# Designing a minibinder against a Serratia ketoacyl synthase

How can a small helical protein hold a surface that is partly oily and partly acidic? The site on Serratia beta-ketoacyl-acyl-carrier-protein synthase I sets valine, leucine, proline and tryptophan among hydroxyls and carboxylates. A binder must cover the nonpolar groups without stranding the polar ones away from water.

The target sequence, possibly one domain of the enzyme: MNATANDLKHWLIERVATYCRLAPAAIKEDANFADYGMDSVFTLTLIGEIEDHLGLELDPTTLWDNPSVEQLHAFFSA

The starting 86-residue binder: SPEEERNRKIAKILAKILRRLYRVFKNDPEQGKKVRELFDFLVSILLNGQFEQFPTLAKLLREVAKFAEGEDKKKLEKLLDEVEAQ

The two are predicted to dock like this:
């Protein structure tokens, strides 16, 4: 699995777009997920996919602390 | 802390159960609604630190899992057993 910084950001955009049923181009990196209708299903599903993609264990609350693509990308790049 | 790690592990397993139930039942009017409510319950437990409610959530998930079939049911039952072993 290739996990470069640009690859990760693009992957996150595509996953968010999939959950929101939007084209990837419609996802604004700095937009809060709540603007796209973030719900409990979205939150817990996206967390699980990130864990599987990166091979990490995440605190279940990670998305509440980092509720945008930009914030998640920065979180994983830190 | 060991207690925080145990709770995190239980939450992760419960989330896996919920994700599988959602895949199975998202188009079922009755069970799909129940699964969404149980997603909300897990989130509420986590946000409010109500970890003593994990067994209650697990019991409710097992009731929904009875409606699953085949490999999905077997995997759900295994995950539920793992929660109880914690």
């Amino acid at each position: 699995m290739n996990a470069t910084a640009n690859d990760l950001k693009h992957w996150l955009i595509e996953r968010v777009a999939t959950y929101c049923r939007l084209a990837p181009a419609a996802i604004k990196e700095d937009a809060n997920f709540a603007d796209y209708g973030m719900d409990s299903v979205f939150t817990l599903t996206l967390i699980g996919e990130i864990e599987d993609h990166l091979g990490l264990e995440l605190d279940p609350t990670t998305l509440w602390d980092n509720p945008s693509v930009e914030q998640l990308h920065a979180f994983f790049s830190a | 802390s060991p207690e925080e790690e145990r709770n995190r592990k239980i939450a992760k397993i419960l989330a896996k159960i919920l994700r599988r139930l959602y895949r199975v039942f998202k188009n079922d009017p009755e069970q799909g609604k129940k699964v969404r409510e149980l997603f909300d319950f897990l989130v509420s437990i986590l946000l409010n630190g109500q970890f003593e409610q994990f067994p209650t959530l697990a019991k409710l998930l097992r009731e929904v899992a009875k409606f699953a079939e085949g490999e999905d049911k077997k995997k759900l039952e295994k995950l539920l057993d793992e929660v109880e072993a914690q």

All structures and binding effects here are computed, and none is measured. Each variant is built on and compared with the parent, the best design so far.

## F39Y

Does the F39Y variant bind more or less avidly than the parent? Less avidly, by prediction. On the binder's second helix, F39 lies against target S40, V41 and L44. Tyrosine keeps these contacts and hydrogen-bonds to target T45, but binder R19 loses its hydrogen bond to the L44 backbone. The new bond may not repay that loss.

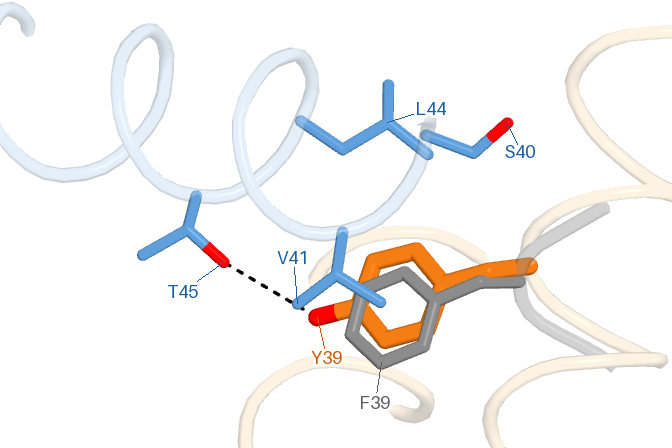
F39Y beside target S40, V41, L44 and T45, with the old side chain gray, the new one orange and target residues blue. Only one of the repeated predictions is pictured each time, with dashes for its possible hydrogen bonds; the text counts only contacts that most of the models share.

## K12N

Could K12N give the binder a tighter hold? No, the predicted hold is far looser. K12, on the first helix, forms salt bridges with target E51 and E57. The variant has no reliable placement, plausibly because short, neutral asparagine cannot replace those charge pairs.

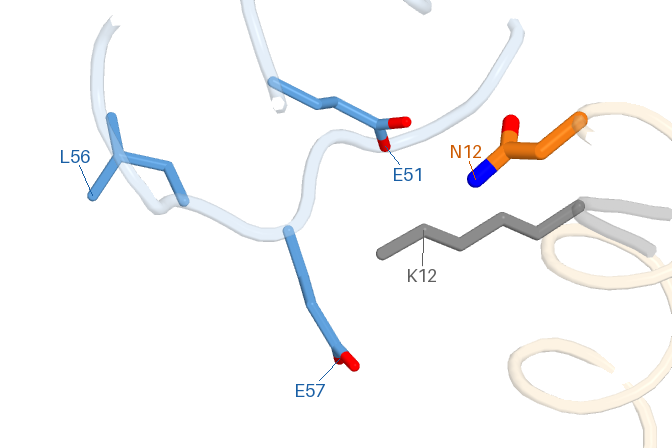
K12N laid onto the parent's pose, with target E51, L56 and E57.

## F39M

Is the binder improved by F39M? It appears so: predicted binding strengthens. Methionine gives up target S40 but keeps V41 and L44, while binder R19 gains packing against L44. A flexible nonpolar chain may fit here better than either aromatic ring. This variant becomes the parent.

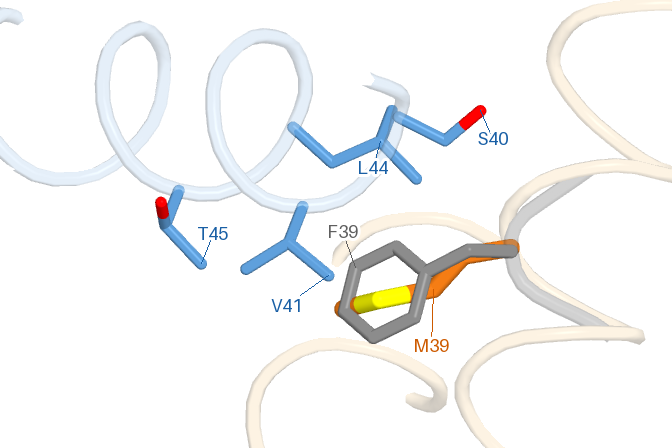
F39M with target S40, V41, L44 and T45.

## L42F and L47K

How do L42F and L47K alter recognition of the target? Modelled recognition improves. On the second helix, F42 extends leucine's contact with target L44 to include P60, while K47 rests on W64 as leucine did. Binder A11 now meets P60, K12 moves from P60 toward E57 and D59, and V43 leaves L44. Wider nonpolar coverage may help, but neither mutation can be credited alone. Both carry forward.

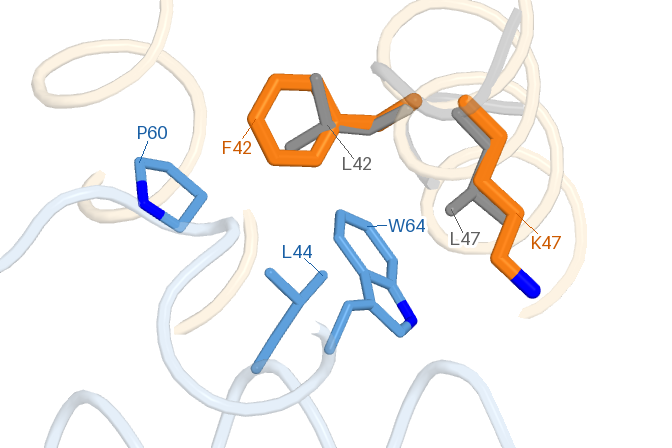
L42F and L47K with target L44, P60 and W64.

## A15S

True or false: A15S would cost the binder some binding. False; predicted binding is about the same. A15, on the first helix, only grazes target L44 and P60. Serine settles against P60, while binder R8 loses its salt bridge to D59. These changes may offset each other, and the parent keeps alanine.

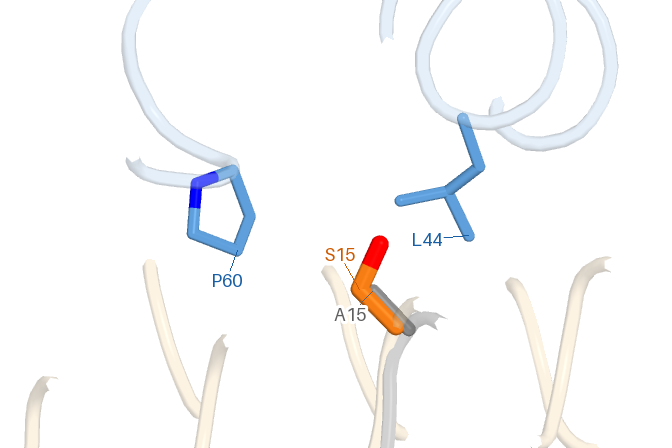
A15S with target L44 and P60.

## V43Y

Would V43Y tighten or loosen the grip? Tighten it, the prediction says. Valine on the second helix touches target S40 and W64. Tyrosine adds T43, L44 and P60, and hydrogen-bonds to the P60 backbone; binder L46 also gains T61. The ring seems to fill space that valine leaves open while giving its hydroxyl a partner. Y43 joins the parent.

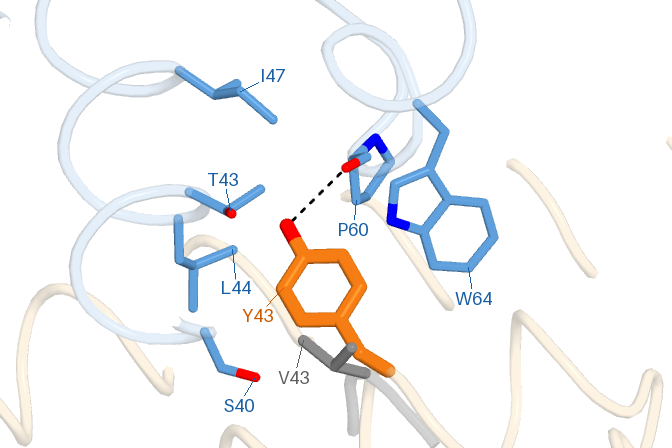
V43Y with target S40, T43, L44, I47, P60 and W64.

## R8K and Y43A

With R8K and Y43A, does the binder attach more or less avidly? Far less avidly, as modelled. On the first helix, K8 scarcely reaches target D59, arginine's salt-bridge partner. A43 retains only W64 from tyrosine's broad footprint. The vacated space is the likelier cause, although this pair cannot separate the two effects.

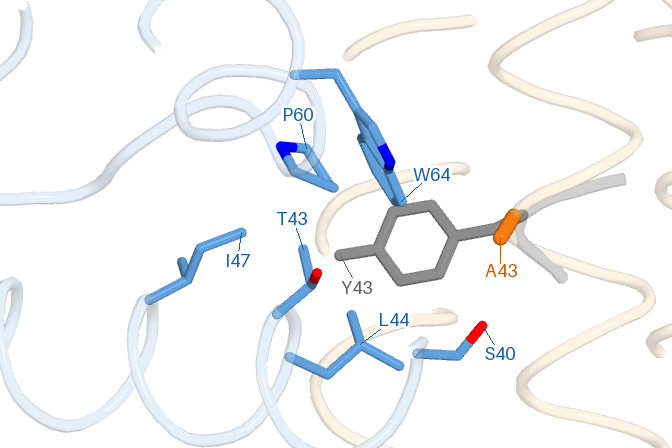
Y43A with target S40, T43, L44, I47, P60 and W64.

## R19K and Y43H

Could R19K with Y43H strengthen the hold? No, a much looser hold is predicted. R19, on the first helix, packs against target L44 and G48, hydrogen-bonds to the L44 backbone and pairs with E51. Lysine offers fewer hydrogen-bonding options, and histidine is shorter and more polar than tyrosine. With no dependable pose for the variant, either could be responsible.

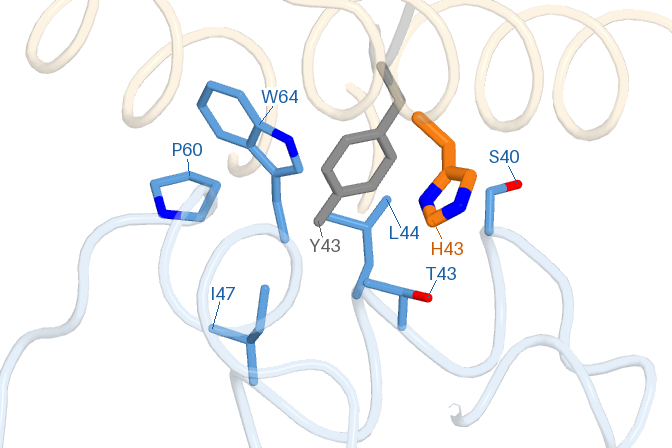
Y43H with target S40, T43, L44, I47, P60 and W64.

## R19W

Does R19W improve the binder? It appears not; predicted binding hardly changes. Tryptophan gives up target L44 and E51, lies against T45, G48 and E49, and hydrogen-bonds to D52. Binder K12 and R23 gain salt bridges to E57 and D52 respectively, while A11 and L46 lose packing. The exchange seems roughly even, and R19 stays.

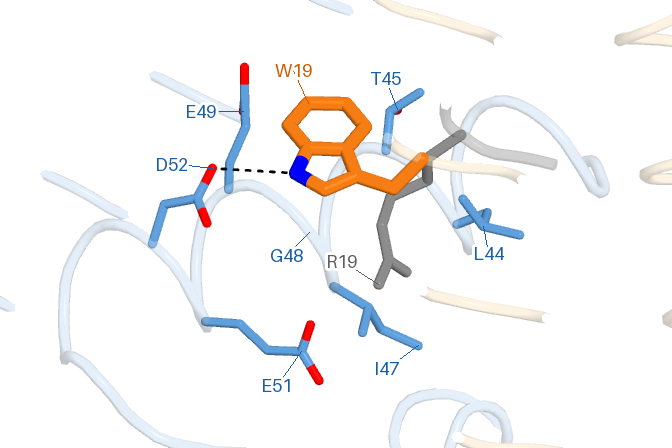
R19W with target L44, T45, I47, G48, E49, E51 and D52.

## L18K and Y43F

What do L18K and Y43F do to recognition? It worsens sharply in the prediction. L18, on the first helix, covers target L44, so lysine would bring charge to an oily contact. Phenylalanine lacks the hydroxyl that can bond to the target's P60 backbone. No trustworthy pose emerges, and the two effects remain entangled.

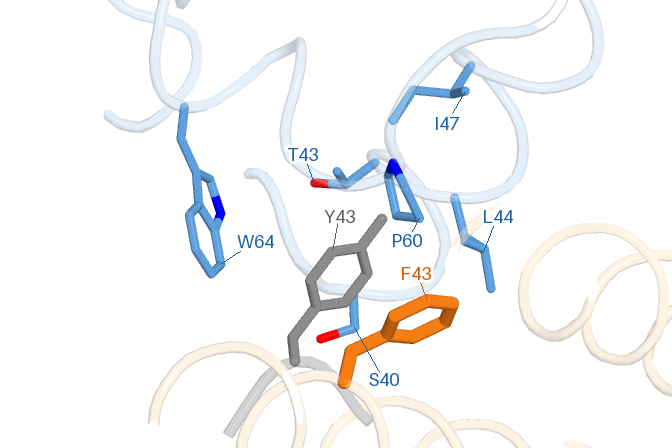
Y43F laid onto the parent's pose, with target S40, T43, L44, I47, P60 and W64.

## K12R and Y43A

True or false: K12R with Y43A would sacrifice binding. True, and the predicted loss is large. R12 keeps lysine's salt bridge to target D59, adds one to E57 and touches L58. A43 again holds only W64. Since position 12 gains contacts and both alanine-bearing variants fare badly, losing tyrosine is the probable cause.

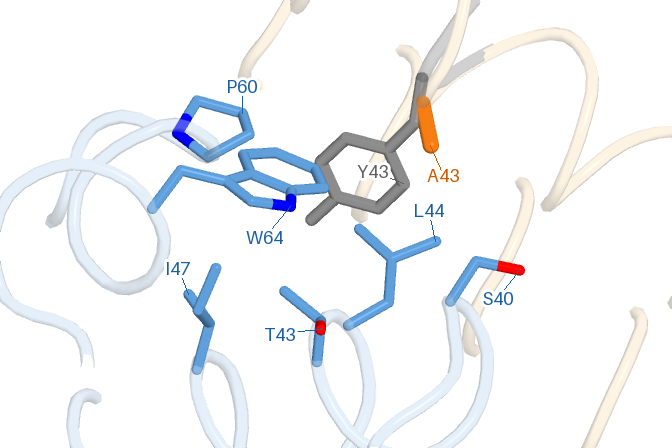
Y43A with target S40, T43, L44, I47, P60 and W64.

## L18E

Would L18E make the grip tighter or looser? Much looser, by computation. Leucine packs against target L44, whereas glutamate hardly meets it. This single mutation suggests that position 18 needs a nonpolar side chain; a carboxylate may also be unwelcome near an acidic target.

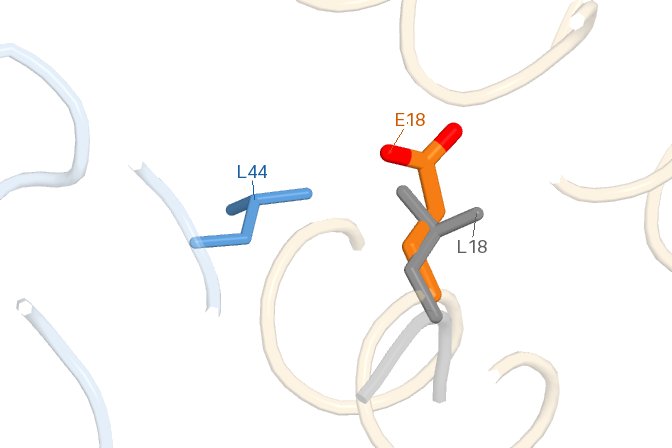
L18E with target L44.

## Y43V and A65V

Is binding more or less avid with Y43V and A65V? Less avid, according to the model. V43 retreats to target S40 and W64, losing the backbone hydrogen bond, and binder L46 leaves T61. Position 65, on the third helix, makes no lasting target contact with either residue. Undoing the earlier tyrosine gain probably explains the decline.

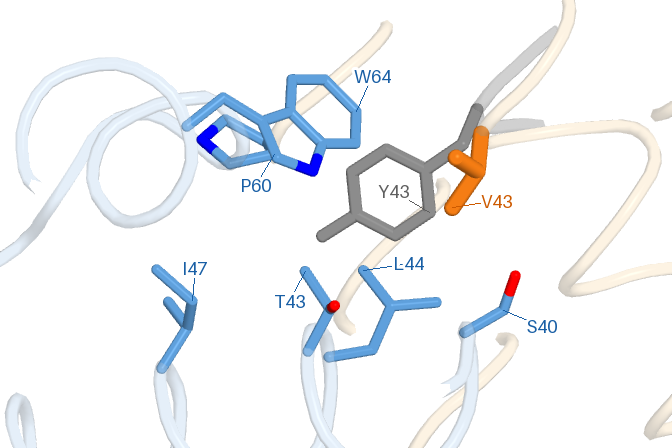
Y43V with target S40, T43, L44, I47, P60 and W64.

## R8K and Y22F

Could R8K and Y22F tighten the hold? No, the predicted hold stays similar. K8 again loses the salt bridge to target D59, while F22, on the first helix, covers V41 as tyrosine does. Unless the effects cancel, neither that bridge nor the hydroxyl matters much, which further implicates Y43A in its pairing with R8K. The parent stands.

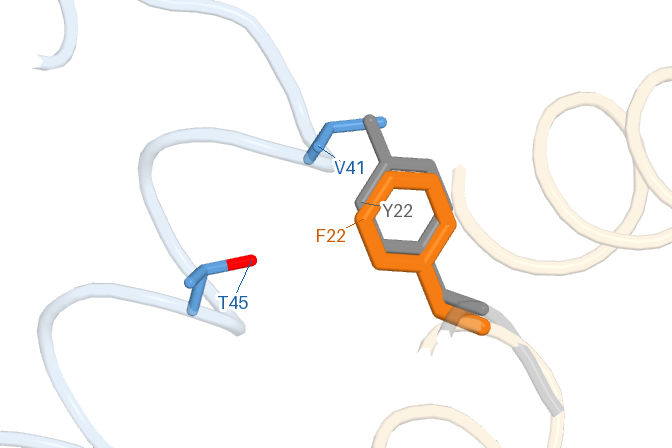
Y22F with target V41 and T45.

## L18F

Is L18F an improvement? It appears not; predicted binding worsens. Both side chains lie against target L44, so the contacts do not explain the drop. Perhaps shape matters here as well as nonpolar character, with leucine fitting better than a flat ring.

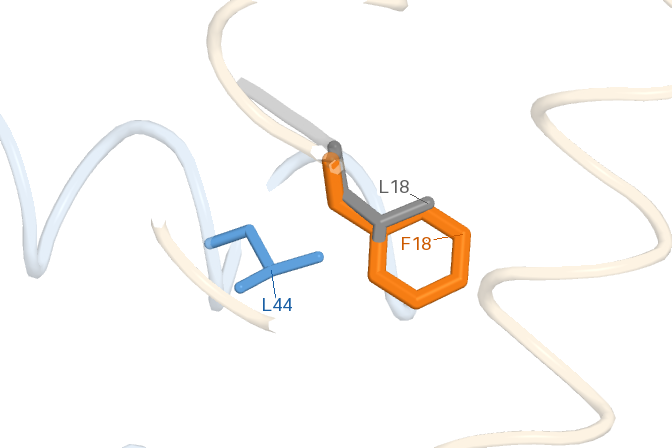
L18F with target L44.

## K12E and K16F

How do K12E and K16F affect recognition? Predicted recognition becomes far worse. These first-helix lysines form salt bridges with target D59 and E57 respectively, and neither replacement keeps a stable contact. The binder shifts: its Y22 gains target L44 and T45 and its F25 gains V41, while A11 and R19 lose packing. Removing positive charge and adding negative charge probably dislodges it from the acidic loop, though each mutation's share is unknown.

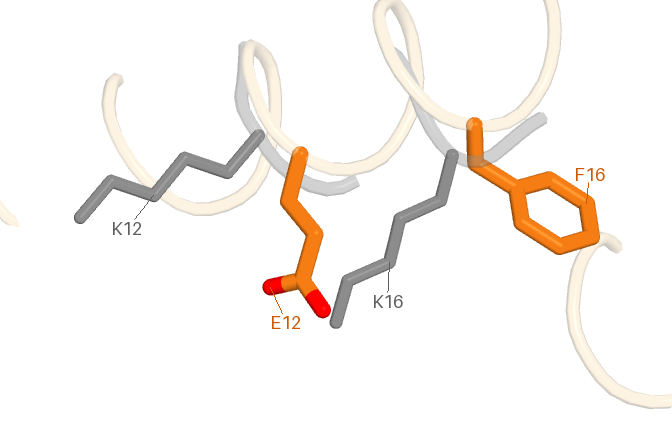
K12E and K16F, with the old binder laid onto the new pose and no target residue near enough to draw.

## What this target asks of a binder

The best design carries F39M, L42F, V43Y and L47K. Its modelled interface is confident, and its predicted binding is far better than at the start.

Its sequence: SPEEERNRKIAKILAKILRRLYRVFKNDPEQGKKVRELMDFFYSILKNGQFEQFPTLAKLLREVAKFAEGEDKKKLEKLLDEVEAQ

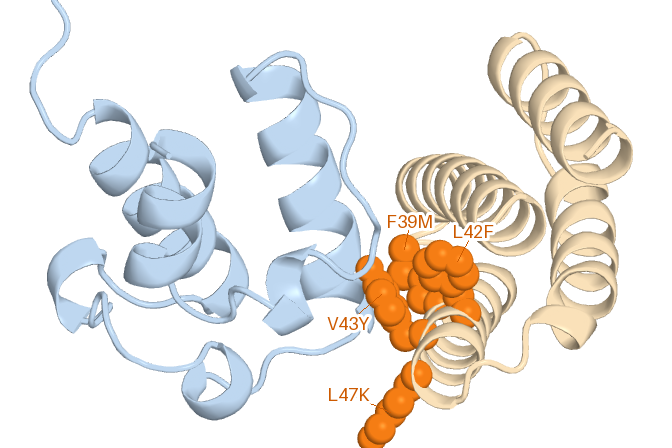
The whole complex, with the target pale blue, the binder pale orange and side chains that differ from the start as orange spheres.

The predictions favor a closely fitted nonpolar cover over target V41, L44, P60 and W64. Leucine suits binder position 18, and flexible methionine suits 39. Tyrosine at 43 spans L44, P60 and W64 and bonds to the target backbone. F42 and K47 are favored as a pair.

Beside this cover, the predictions favor long, positive side chains facing target E51, E57 and D59. The clearest case is K12, accompanied by K16 and R19. There appears to be latitude for serine at 15, tryptophan at 19, and lysine at 8 together with phenylalanine at 22.

The changes to avoid, as modelled, are shrinking residue 43, placing charge or a phenyl ring at 18, returning to an aromatic ring at 39, and removing positive charge at 12.